# A minibinder for the bifunctional DNA primase/polymerase of Segniliparus rotundus

Target sequence: MSHSAAPAYNEWVFCASCSARLPDSESARGRPRRFCSPKCRTRAWRERDGLPWELAKLDRWCRRVGKRPYTIDGRPASSADPGTWSSYAAASRSKFGHGVGVMLGDGLGCWDIDHCLQGGRLAPWARQALSLVGDPVFVERSLSGDGLHVFVRADPAPGWRQGGVEFSSSGHFIAVTGHAVSLDELARGAA

Starting binder: MAEEELEERRFELADGSTKTVPVPADLDEEFVKRAGALILAQRYGLSAEDQERLREQLEEEFR

All structures and binding effects described here are predictions, and none has been measured.

## The binder's helices and N-terminal loop

Q: Is the binder replacement F31H predicted to enhance, reduce or preserve affinity relative to the incumbent (the best design so far, here the starting one)?

A: It greatly reduces predicted affinity. In helix 1, F31 rests against target W125, Q128, A129 and L132. With histidine, the binder cannot be placed reliably, which suggests that this largely nonpolar patch suits a polar ring poorly.

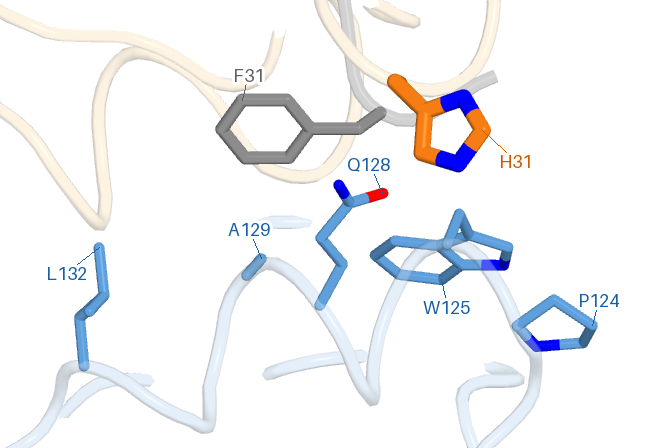
F31H beside target W125, Q128, A129 and L132, with the old side chain gray, the new one orange and the target's residues blue. Only one of the repeated predictions is pictured each time, with dashes for its possible hydrogen bonds; only those that persist from model to model count as bonds in the text.

Q: Suppose A2I and A48R are introduced. What happens to predicted binding?

A: It improves, and this variant becomes the incumbent. A2 only grazes the target, whereas I2 reaches from the N-terminal loop to target R127, L130, S131, L183 and A187, partly displacing binder M1. In helix 3, R48 lies against target W160 and hydrogen-bonds to the G159 backbone. Either longer side chain could account for the gain.

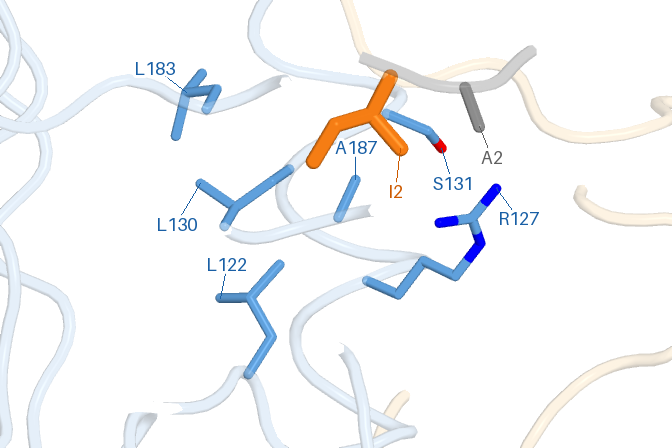
A2I with target R127, L130, S131, L183 and A187.

Q: Is the A41E and R43P variant a stronger predicted binder than the incumbent?

A: No, it is far weaker. In helix 2, A41 meets target W160, and R43 touches target L132 and hydrogen-bonds to its backbone. Neither new residue keeps a lasting contact. Proline may distort the helix, or glutamate may fit badly beside the tryptophan.

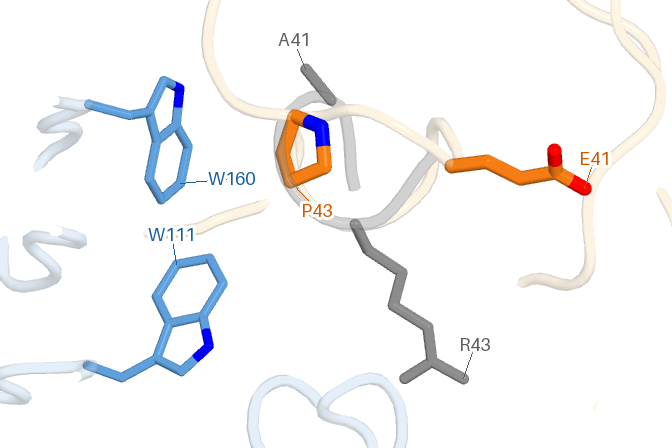
R43P and A41E with target W111 and W160, the old binder overlaid on the new pose.

Q: Is the F31M variant predicted to bind worse than the incumbent?

A: No, they are comparable, and the incumbent stays. M31 keeps target W125, Q128 and A129 but loses L132. Taken with the histidine result, this suggests that hydrophobic bulk matters more here than a ring.

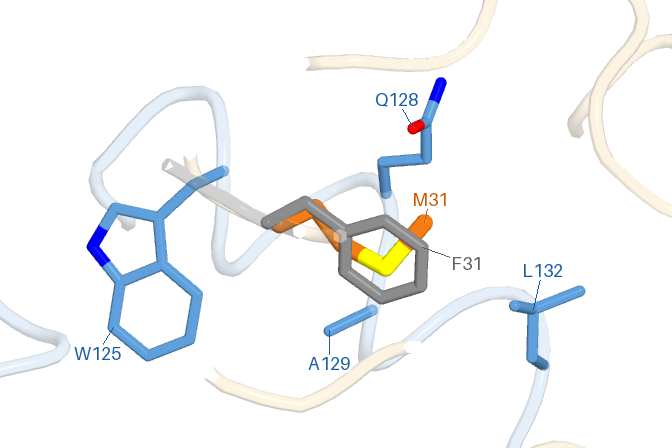
F31M with target W125, Q128, A129 and L132.

Q: Are I2Q and Q42R together predicted to be affinity-enhancing, affinity-reducing or affinity-neutral?

A: Affinity-neutral, so neither is kept. Q2 gives up the isoleucine's contacts, but binder M1 moves onto target R127, L130 and L183, perhaps compensating. In helix 2, R42 touches target W111 and F167 just as glutamine does.

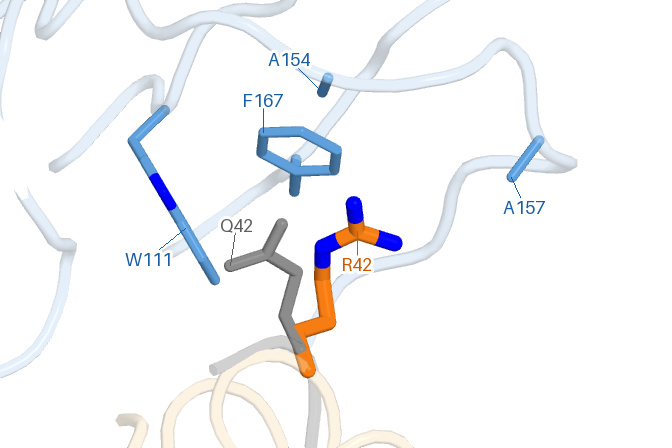
Q42R with target W111 and F167.

## Binder helix 1 and the surrounding positions

Q: Suppose R34I and G36Q are introduced. How does predicted binding respond?

A: It weakens severely. In the incumbent, R34 in helix 1 leans on target W125, and G36 at the start of helix 2 skims target Q162. The variant has no dependable bound arrangement. Glycine permits backbone angles that other residues resist, so its loss may upset the turn, though R34I could also be responsible.

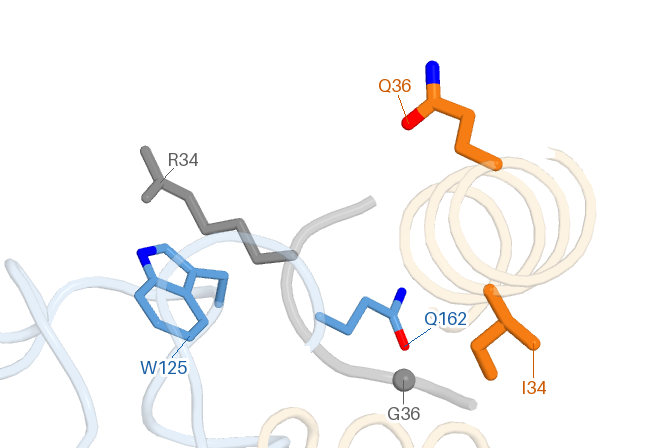
G36Q and R34I with target W125 and Q162, the variant overlaid on the earlier design's pose.

Q: Is the E4V and Q42K variant expected to bind more strongly than the incumbent?

A: Yes, and it becomes the incumbent. In the N-terminal loop, V4 still touches target S131 but lacks the glutamate's hydrogen bond to Q128. K42 keeps target W111 and F167, where its long carbon chain can lie along the rings. The backbones of binder V32 and K33 lose hydrogen bonds to target Q162, so the contacts do not explain the gain.

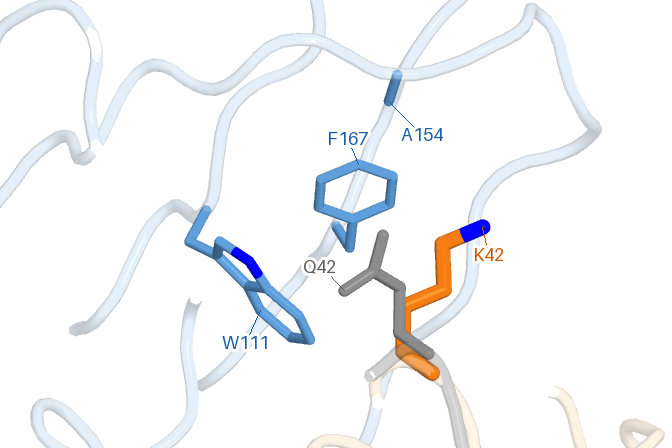
Q42K with target W111, A154 and F167.

Q: Does the M1V and R34K variant have worse predicted binding than the incumbent?

A: No, it is about level and is set aside. V1 keeps the hydrogen bond to target D184, which comes from the backbone. K34 still meets target W125 but loses a backbone hydrogen bond to G163, while binder V32 and K33 regain theirs to target Q162.

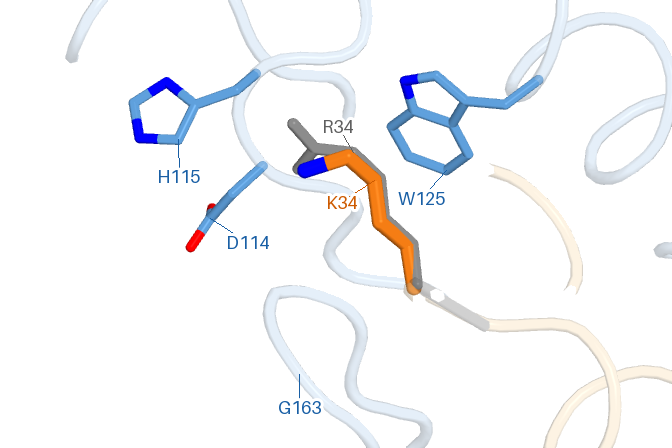
R34K with target H115, W125 and G163.

Q: Which category fits the predicted effect of P24N with R34S: enhancing, reducing or neutral?

A: Reducing, by a wide margin. In strand 2, P24 touches target Q128 and L132, while N24 trades L132 for a hydrogen bond to S131. S34 loses target W125 and G163 and bonds through its backbone to Q162. Binder L38 also loses target V165 and its bond to Q162. The new polar contacts apparently cannot offset the lost nonpolar ones.

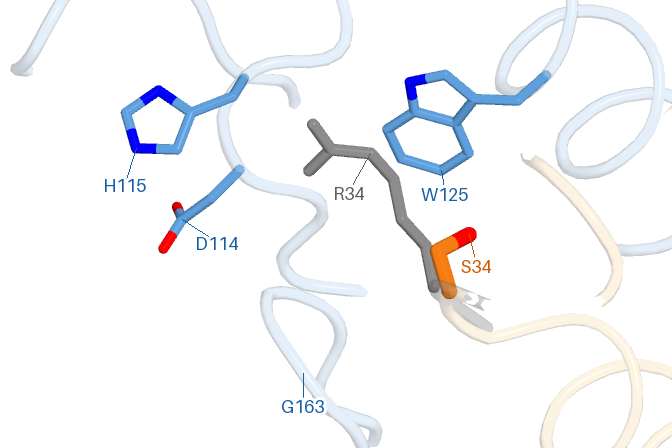
R34S with target H115, W125 and G163.

## Binder helix 2 and its neighbours

Q: Suppose I39L and Q51H are introduced. What does the prediction show for binding?

A: Little change, so the incumbent stands. L39, the same size as isoleucine, meets the same target residues, W111, A129 and L132. In helix 3, H51 keeps the glutamine's contact with target W160 and hydrogen bond to Q162, and adds a hydrogen bond to W160 without evident benefit.

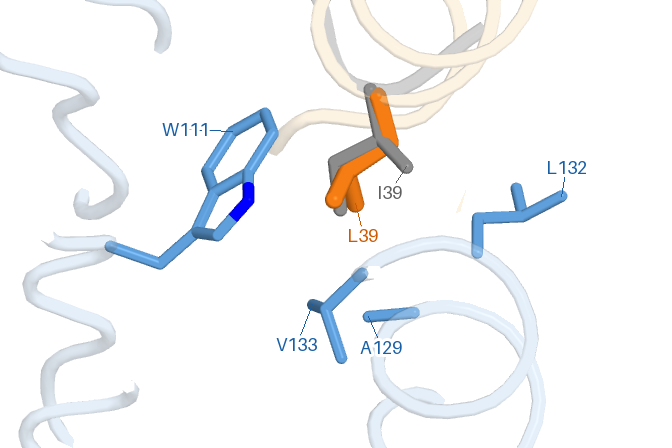
I39L with target W111, A129 and L132.

Q: Is the R34Q and L38F variant modelled as a stronger binder than the incumbent?

A: No, it is equivalent and is not kept. Q34 still reaches target W125. Like leucine, F38 contacts target W111, W160, Q162 and V165, but it exchanges R161 for E166 and F167. This aromatic site seems to accept a larger hydrophobic residue without rewarding it.

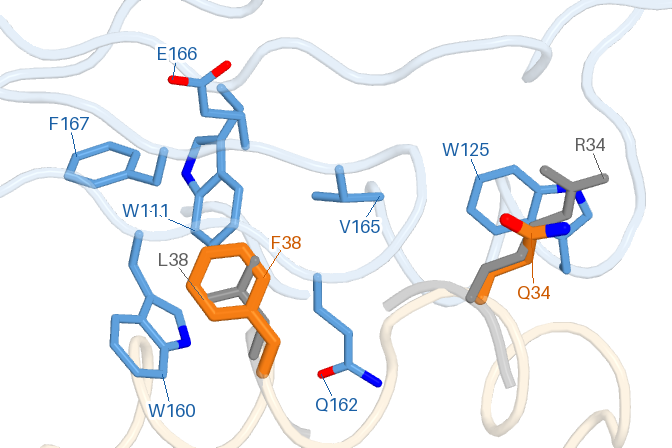
L38F and R34Q with target W111, W125, W160, V165 and F167.

Q: Is the L27I and V32L variant worse in predicted binding than the incumbent?

A: Yes, it is worse. Before and after, loop position 27 only brushes target Q128, and helix 1 position 32 only brushes target Q162. Elsewhere, binder L38 loses target V165 and binder R43 loses target L132, so the harm may come indirectly from a shift in the binder's fold.

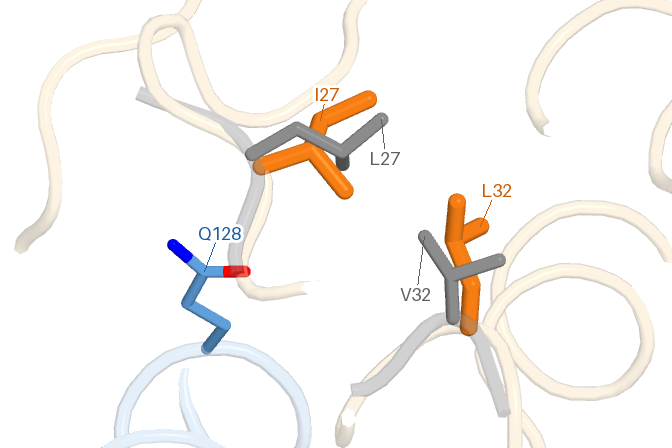
L27I and V32L with target Q128.

Q: Is I39V computed to be affinity-enhancing, affinity-reducing or affinity-neutral?

A: Affinity-enhancing, making this variant the incumbent. The smaller valine keeps target W111 and L132 but no longer reaches A129. The backbones of binder V32, K33 and A37 gain hydrogen bonds to target Q162, while binder Q51 loses its own. Trimming the side chain may let the turn between helices 1 and 2 settle around Q162.

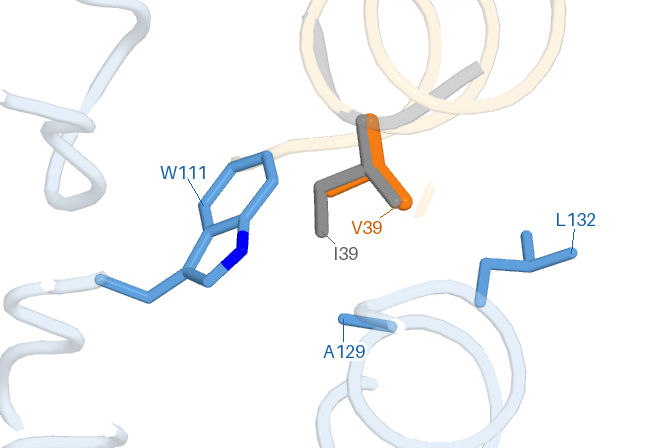
I39V with target W111, A129 and L132.

## Around the turn between binder helices 1 and 2

Q: Suppose E30R and L40F are introduced. What becomes of predicted binding?

A: It weakens. R30 in helix 1 still touches target W125, and F40 in helix 2 still touches target L132. However, binder F31 loses L132, and binder R48 loses contact with target P158. The larger ring may crowd F31, although the charge reversal could also contribute.

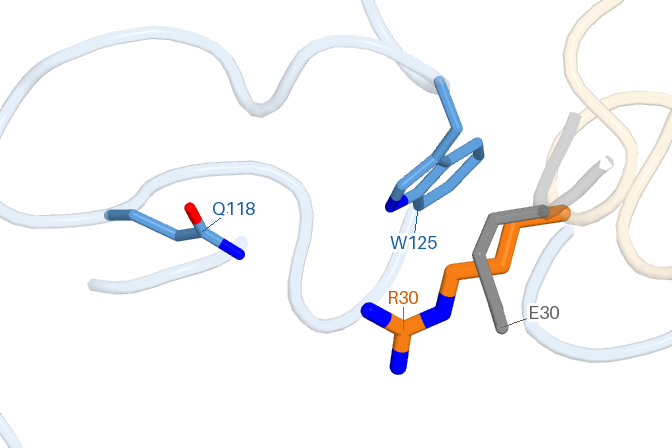
E30R with target Q118 and W125.

Q: Does the G36T and A37F variant beat the incumbent in predicted binding?

A: No, it is much weaker. T36 loses glycine's faint contact with the target. F37 meets target W160 and Q162 but lacks the alanine's backbone hydrogen bond to Q162. Binder K42 loses target W160, and binder R48 loses its bond to target G159. The turn may need its glycine, or the new ring may obstruct these contacts.

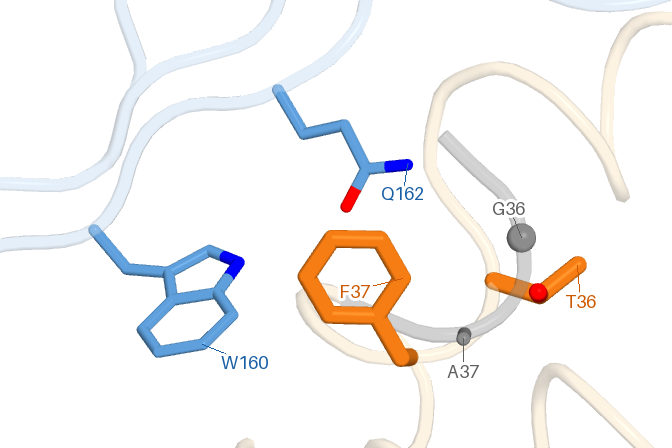
A37F and G36T with target W160 and Q162.

Q: Is the A35M and Q51E variant expected to bind worse than the incumbent?

A: Yes, worse. From the turn, A35 touches only target V165, while M35 also reaches W111, I113, W125 and A129. E51 stays against target W160 but loses a hydrogen bond to the R161 backbone, and binder A37 loses its bond to target Q162. Methionine may wedge the turn away, though the glutamate could equally be at fault.

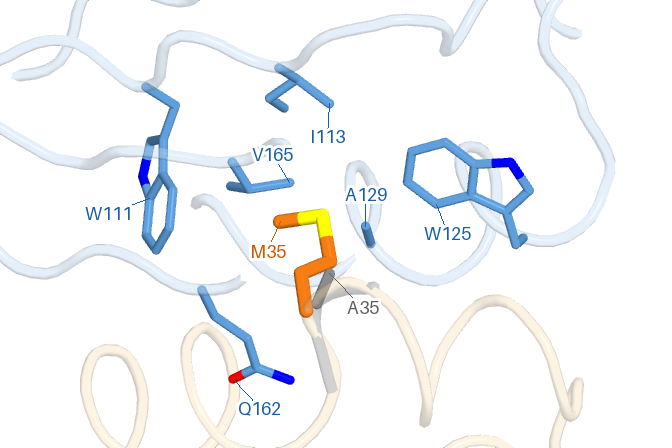
A35M with target W111, I113, W125, A129 and V165.

Q: Do E30Q and G36P together enhance, reduce or preserve predicted affinity?

A: They reduce it sharply. Q30 keeps the contact with target W125, but P36 makes no persistent contact, and binder V32, K33 and A37 all lose their backbone bonds to target Q162. Proline's rigid backbone probably reshapes the turn, although its effect is not isolated.

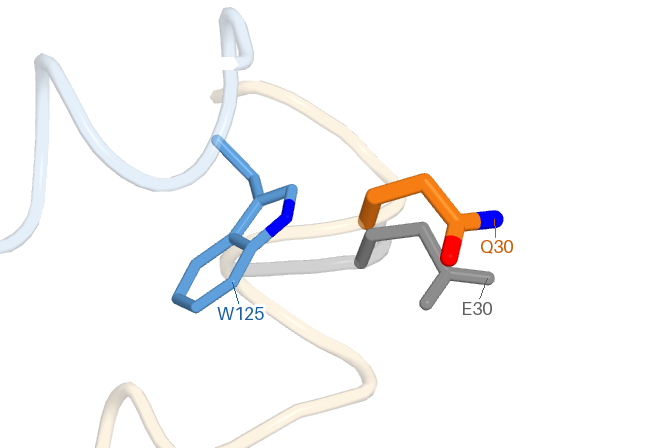
E30Q with target W125.

Q: Suppose V4L and A35I are introduced. What is the expected effect on binding?

A: It weakens, and the incumbent remains. L4 adds target Q128 to the valine's contact with S131, and I35 adds target W111, W125 and A129 to the alanine's contact with V165. These extra contacts do not explain the decline, but as with methionine, bulk at position 35 may strain the fit.

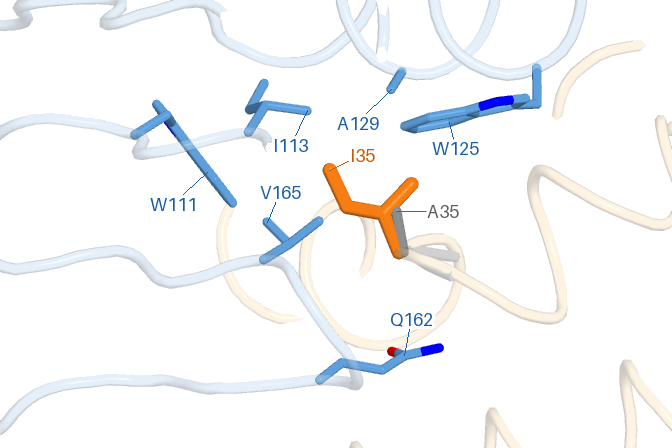
A35I with target W111, W125, A129 and V165.

## The whole interface

The best design carries A2I, E4V, I39V, Q42K and A48R. Its predicted binding is far better than the starting binder's, and its interface is modelled with confidence.

Final binder: MIEVELEERRFELADGSTKTVPVPADLDEEFVKRAGALVLAKRYGLSREDQERLREQLEEEFR

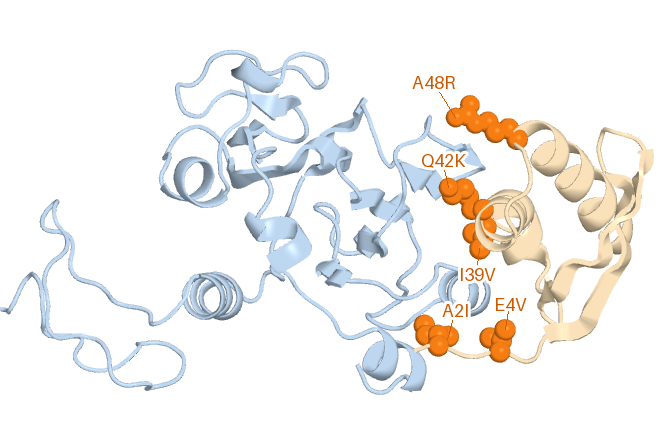
The final complex, with the target pale blue, the binder pale orange and side chains that differ from the start as orange spheres.

The predictions favor a hydrophobic centre. Binder position 31 takes phenylalanine or methionine against target W125 and A129, and position 38 takes leucine or phenylalanine among target W111, W160 and V165. At position 39, beside target W111 and L132, valine does better than isoleucine.

At the edges, they favor long side chains along the target's aromatic rings: arginine, lysine or glutamine at binder 34 beside W125, lysine at 42 beside W111 and F167, and arginine at 48 beside W160. They also favor binder I2 near target L130 and L183, with valine at 4. The replacements at 2, 4, 42 and 48 are adopted in pairs, so their individual worth is uncertain.

Finally, the predictions favor a compact turn, with binder A35, G36 and A37 retained and backbone hydrogen bonds to target Q162. The clearest thing to avoid is histidine at 31. Paired replacements also argue against losing G36, enlarging A35, putting proline into helix 2 and giving up the nonpolar contacts of binder P24 and R34. Touching more of the target does not by itself improve predicted binding.